Client: My target is a NifB/NifX family molybdenum-iron cluster-binding protein from Heimdallarchaeum: MKIGIPIDERSEDAPISSRFGRALYYLIYDLETKKYEYHENPSAMARGGAGVKASEFLASQGVKAVIAPRVGPNAEQVLRTSNITIYKGQIEPWKNLIEKLEKNKIKTV

My starting binder is this nanobody: EVQLVESGGGLVQAGESLRLSCAASGSISDALMVGWYRQPPGKQREGVAAILKDGTLMYAESVKGRFAISKANAKNTVYLQMNSLRPEDTAVYYCKVRGRYGEYWGQGTQVTVSS

How does it sit?

Consultant: The structures and binding outcomes here are all computed predictions, not measurements. Numbering runs sequentially along each chain, without an antibody scheme.

In the binder's CDR1 loop, Leu32 rests against target Asp8 and Glu9. In CDR2, Leu52 meets target Leu24, and Asp54 hydrogen-bonds to target Tyr25. Binder Tyr37, Ala50 and Met58 gather around target Met45. Salt bridges join framework Glu46 to target Arg47 and, in CDR3, Arg98 to target Asp8, Arg100 to target Glu9 and Asp13, and Glu103 to target Arg19.

Each round makes substitutions in the best binder so far, called the reference.

Client: What does Tyr101 to Gly do?

Consultant: Tyr101 lies against target Pro15. Without it, the design is more likely to bind, by the model, and becomes the reference. Glycine makes no lasting contact. Binder Lys53 gains a salt bridge to target Glu9, while Ala50 loses its packing with target Met45 and Arg100 its bridge to target Asp13. These contacts don't clearly explain the gain.

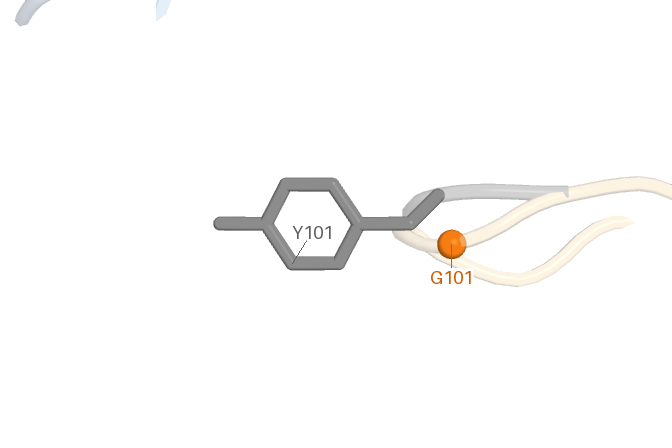
Tyr101 to Gly, with old in gray and new in orange; target residues, blue in close-ups, are too distant to appear. Here and below, any dashes link polar atoms that lie close in one sampled model; the description keeps to bonds found in a majority of the models.

Client: And Leu52 to Asn?

Consultant: Leu52 now touches target Leu24 and Tyr25. Predicted binding is about as likely, so the reference stays. Asparagine keeps the Leu24 contact and hydrogen-bonds to Tyr25, perhaps offsetting lost hydrophobic packing.

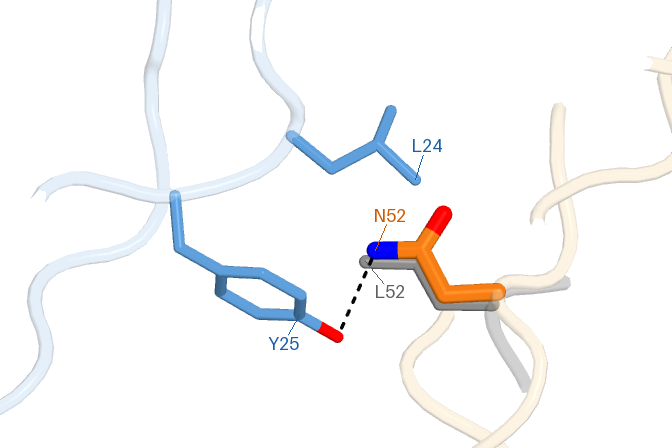
Leu52 to Asn, beside target Leu24 and Tyr25.

Client: Ala50 to Asp?

Consultant: Ala50 just grazes target Met45. The model finds this variant far less likely to bind and cannot place it reliably. Burying a charge beside methionine is probably costly.

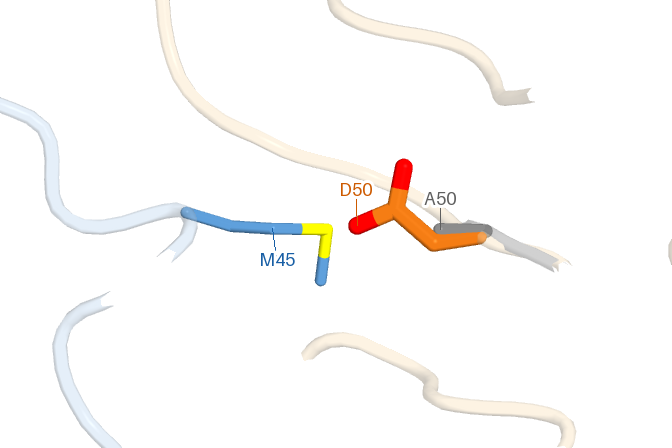
Ala50 to Asp, with target Met45.

Client: What about Leu32 to Val, Leu52 to Arg, Arg98 to Lys and Arg100 to Ser together?

Consultant: On the target, Leu32 touches Asp8 and Glu9, and Leu52 touches Leu24 and Tyr25. Arg98 pairs with target Asp8, and Arg100 with target Glu9. Binding becomes far less likely, by the model, and no dependable arrangement emerges. Packing and charge pairing may both suffer, but no single substitution can be blamed.

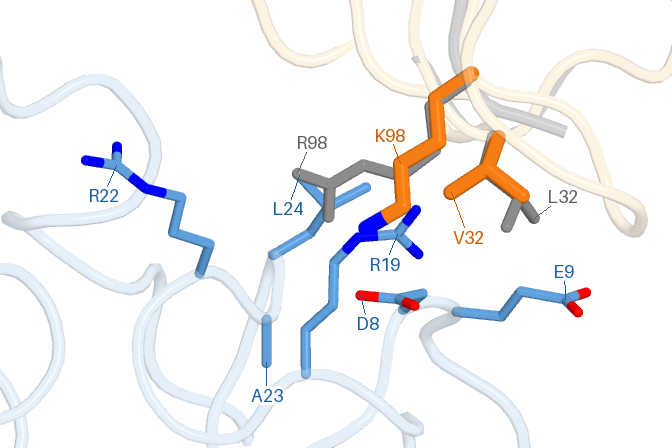
Arg98 to Lys and Leu32 to Val, near target Asp8, Glu9, Arg19 and Arg22.

Client: And Arg98 to Lys alone?

Consultant: Besides pairing with target Asp8, Arg98 hydrogen-bonds to the backbone of target Arg22 and sits near the like charge of target Arg19. The lysine version is less likely to bind, by the model, and is dropped. It keeps the Asp8 bridge but loses the backbone bond, and binder Lys53 loses its bridge too. Charge alone apparently cannot reproduce what arginine's branched tip does.

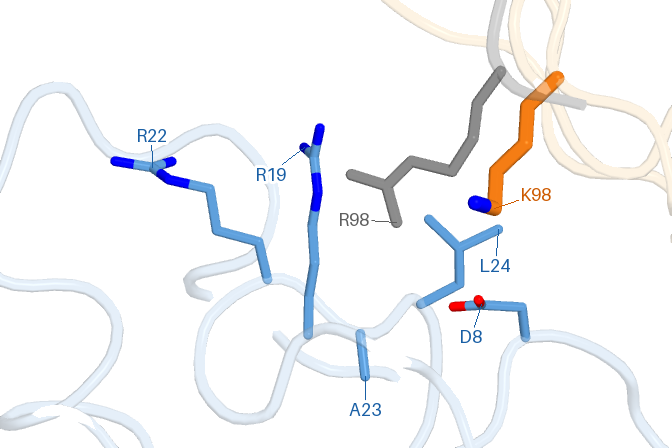
Arg98 to Lys, among target Asp8, Arg19 and Arg22.

Client: How does Thr56 to Tyr fare?

Consultant: Thr56, in CDR2, only brushes target Tyr25 and Glu40. The model rates the variant more likely to bind, making it the new reference. The ring lies against Glu40, and binder Asp54 now packs against target Arg10 and Tyr25. That fuller fit plausibly outweighs bringing Asp54 near the like charge of Glu40 and losing binder Lys53's salt bridge.

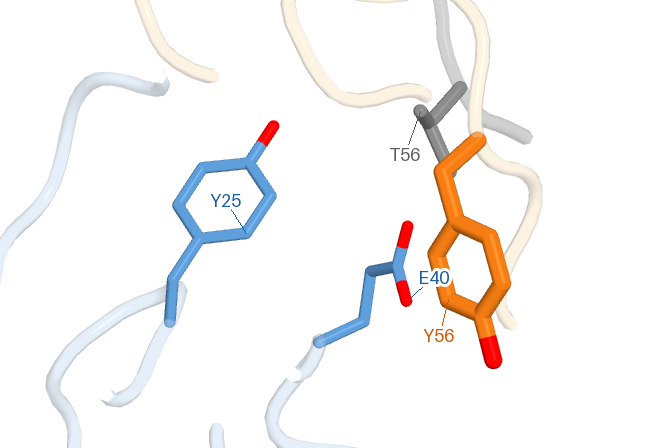
Thr56 to Tyr, beside target Tyr25 and Glu40.

Client: Asp30 to Ser?

Consultant: Asp30, in CDR1, has no stable partner on the target. The modelled chance of binding hardly moves, and the reference stands. Serine finds no partner either, which probably explains it.

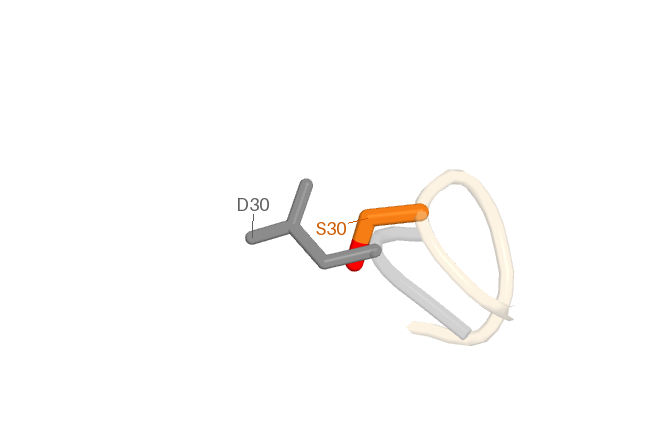
Asp30 to Ser, with no target residue in range.

Client: Met58 to Tyr?

Consultant: Met58 nestles against target Pro42, Ala44 and Met45. By the model, the substitution leaves the design less likely to bind, so methionine stays. Tyrosine retains only the Met45 contact, suggesting that a flexible chain follows this target loop better than a rigid ring.

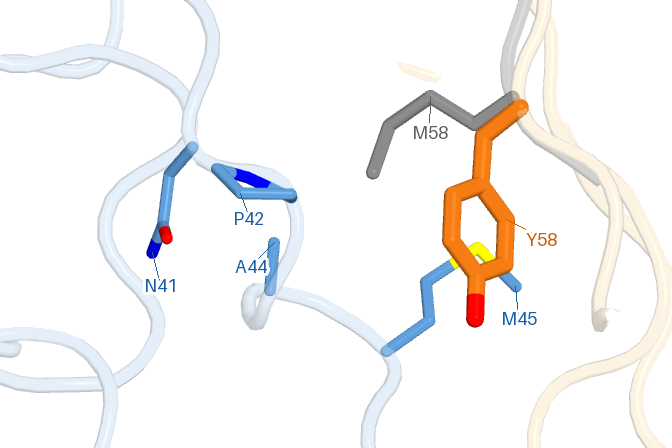
Met58 to Tyr, with target Asn41, Pro42, Ala44 and Met45.

Client: What about its neighbour, Tyr59 to Phe?

Consultant: Tyr59 scarcely reaches target Met45. Binding is predicted to be about equally likely, and the reference is unchanged. Phenylalanine's contact is just as faint, so the hydroxyl seems unimportant.

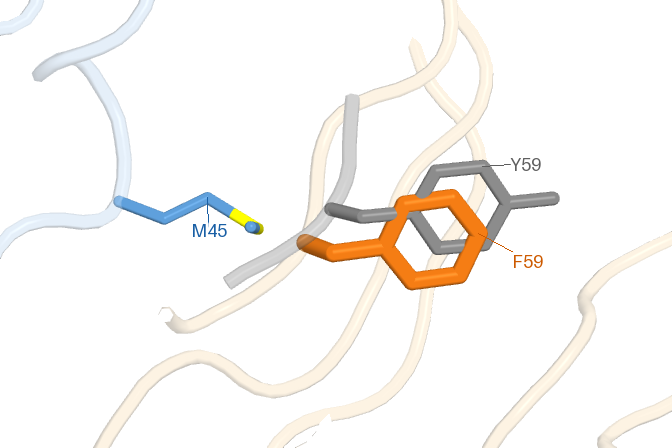
Tyr59 to Phe, near target Met45.

Client: Tyr56 to Arg?

Consultant: Tyr56 rests on target Glu40. With arginine, the design is far less likely to bind, by the model. It forms a salt bridge with Glu40 but approaches target Arg10, and binder Asp54 loses its packing against target Arg10 and Tyr25. Repulsion and lost packing probably cost more than the bridge returns.

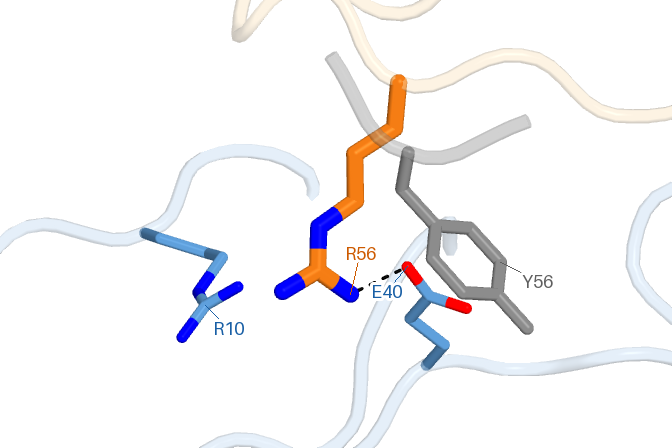
Tyr56 to Arg, with target Arg10 and Glu40.

Client: Suppose Ala50 to Pro, Leu52 to Glu, Tyr56 to Arg and Tyr59 to Ala come together?

Consultant: Ala50 and Tyr59 skim target Met45, Leu52 contacts target Leu24, Tyr25 and Glu40, and Tyr56 also meets Glu40. The model makes this combination far less likely to bind and gives it no trustworthy placement. Arg56 is already unfavourable alone; proline might also distort the strand, and glutamate might repel Glu40.

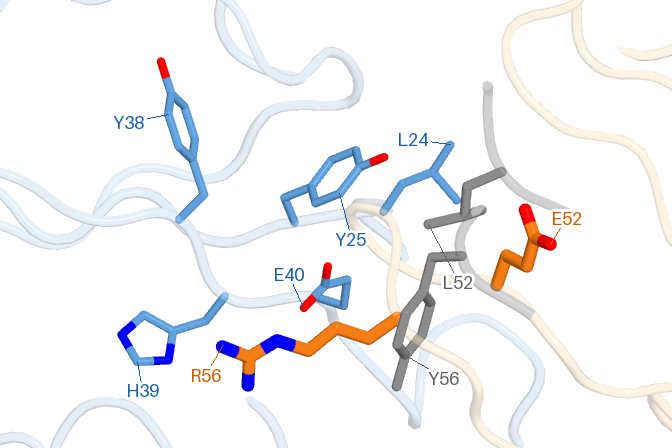
Leu52 to Glu and Tyr56 to Arg, near target Leu24, Tyr25 and Glu40.

Client: Gly99 to Tyr?

Consultant: Gly99, in CDR3, makes no persistent target contact. The variant is about as likely to bind as the reference, by the model, and isn't kept. The ring seems tolerated but finds nothing to hold.

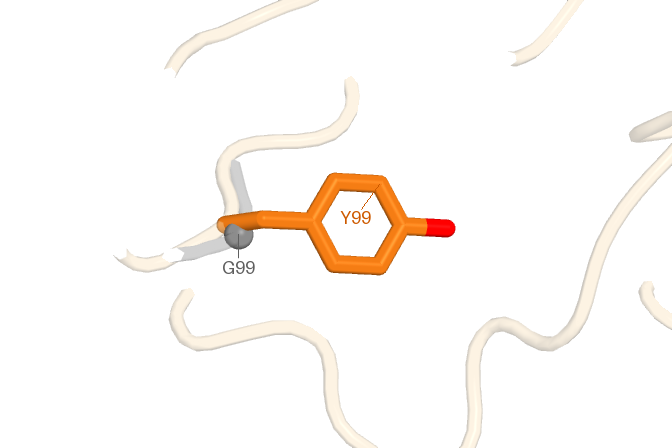
Gly99 to Tyr, with no target residue nearby.

Client: What of Met33 to Leu, Arg98 to Gln, Gly99 to Tyr and Gly101 to Tyr?

Consultant: Met33 touches target Leu24. Arg98 bridges to target Asp8, bonds to the target's Arg22 backbone, and presses against target Arg19 and Leu24. Neither glycine has a steady contact. This set is more likely to bind, by the model, and all four enter the reference.

Leu33 keeps the Leu24 contact, Gln98 only brushes Asp8, Arg19 and Leu24, Tyr99 has no lasting partner, and Tyr101 grazes target Pro15. Glutamine may relieve repulsion from Arg19, which lysine would not, but its effect isn't isolated. Tyr101 returns even though its removal helps in the starting design, so its effect may depend on its neighbours or be outweighed by them.

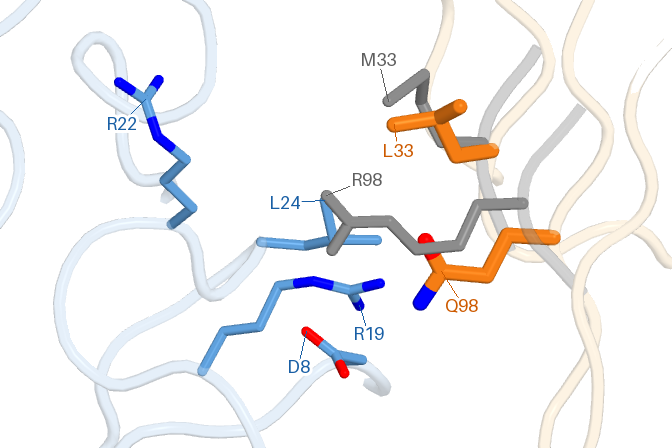
Arg98 to Gln and Met33 to Leu, with target Asp8, Arg19, Arg22 and Leu24.

Client: And Tyr59 to Phe on this reference?

Consultant: Tyr59 now has no consistent target contact. The predicted likelihood of binding is essentially level, so tyrosine remains. Phenylalanine likewise stays out of the interface.

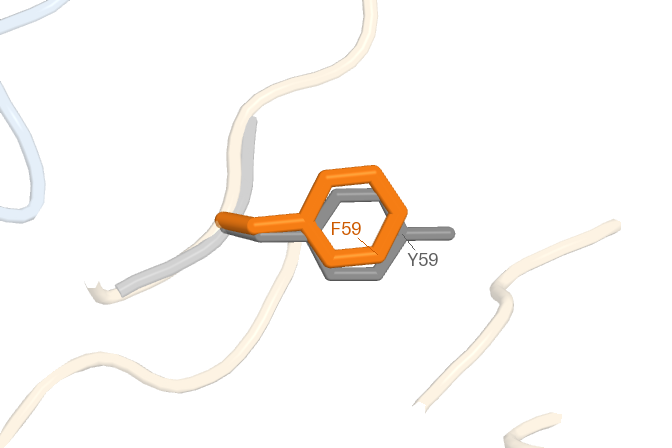
Tyr59 to Phe, with no target residue close enough to show.

Client: Asp54 to Asn?

Consultant: Asp54 packs against target Arg10 and Tyr25, forming a salt bridge with the first and a hydrogen bond with the second, close to target Glu40. Despite its similar shape, asparagine makes binding far less likely, by the model, with no convincing placement. The negative charge facing Arg10 is probably what matters.

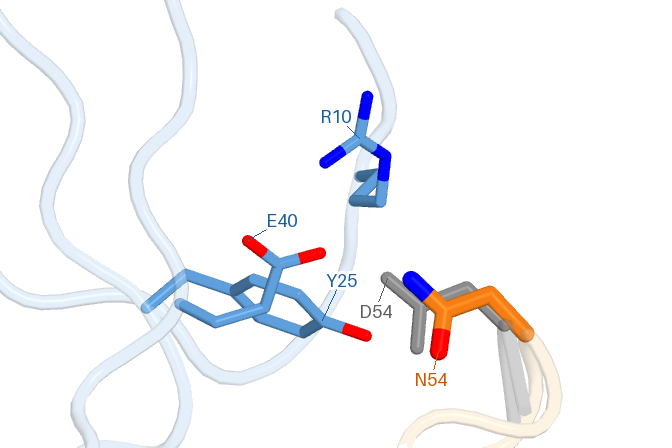
Asp54 to Asn, with target Arg10, Tyr25 and Glu40.

Client: How about Leu52 to Gly, Arg100 to Leu, Tyr101 to Phe and Glu103 to Val?

Consultant: Leu52 covers target Leu24 and Tyr25. Arg100 bridges to target Glu9 and Asp13 and leans on target Pro15, which Tyr101 grazes. Glu103 pairs with target Arg19. The result is far less likely to bind, by the model, and its position is uncertain. Removing both charged side chains along with the leucine's packing is a plausible cause.

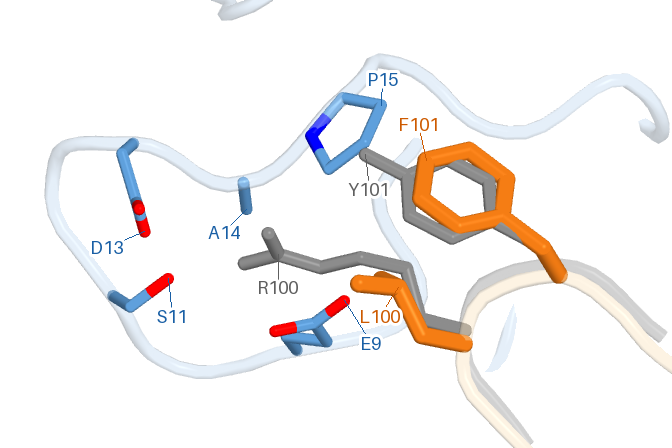
Arg100 to Leu and Tyr101 to Phe, near target Glu9, Asp13 and Pro15.

Client: And Tyr56 to Val, Leu57 to Ile, Arg100 to Gly and Gly102 to Asp?

Consultant: Tyr56 meets target Glu40, and Arg100 engages target Glu9, Asp13 and Pro15, while Leu57 and Gly102 have no steady partners. The model judges binding far less likely and settles on no reliable arrangement. Losing the ring and the arginine may explain it, though their shares can't be separated.

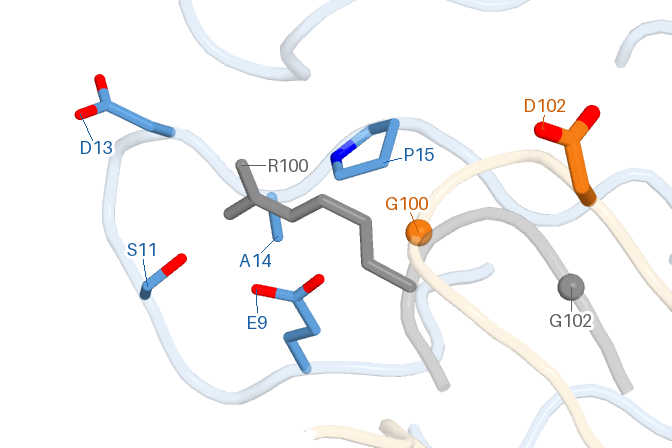
Arg100 to Gly and Gly102 to Asp, near target Glu9, Asp13 and Pro15.

Client: Which design comes out best?

Consultant: The current reference: EVQLVESGGGLVQAGESLRLSCAASGSISDALLVGWYRQPPGKQREGVAAILKDGYLMYAESVKGRFAISKANAKNTVYLQMNSLRPEDTAVYYCKVQYRYGEYWGQGTQVTVSS

It differs from the start by Met33 to Leu, Thr56 to Tyr, Arg98 to Gln and Gly99 to Tyr. By the model, it is far more likely to bind than the starting design, with moderate confidence in the interface.

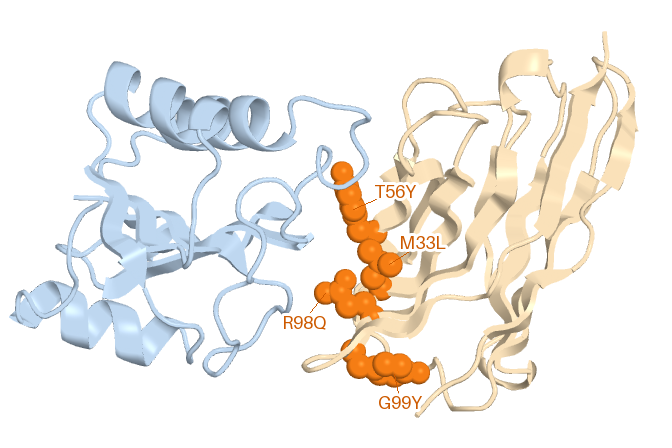
The final complex, with the target pale blue, the binder pale orange and side chains that differ from the start as orange spheres.

Client: So what does this target want from a binder?

Consultant: The predictions favor a closely fitted CDR2: negative Asp54 against target Arg10 and Tyr25, aromatic Tyr56 against target Glu40, and flexible Met58 with small, uncharged Ala50 around target Met45. Position 52 accepts leucine or asparagine against target Leu24 and Tyr25.

They also favor keeping positive Arg100 for target Glu9 and Asp13, negative Glu103 for target Arg19, and leucines at 32 and 33 for packing, although that evidence comes from combined substitutions, as does the case for neutral Gln98. The single substitutions at binder positions 30, 59 and 99 make little difference.

They argue against an acid at 50, a neutral amide at 54, arginine at 56, tyrosine at 58 and lysine at 98. Opposite charges sit close together on this target, so weigh each new salt bridge against the like charge next door.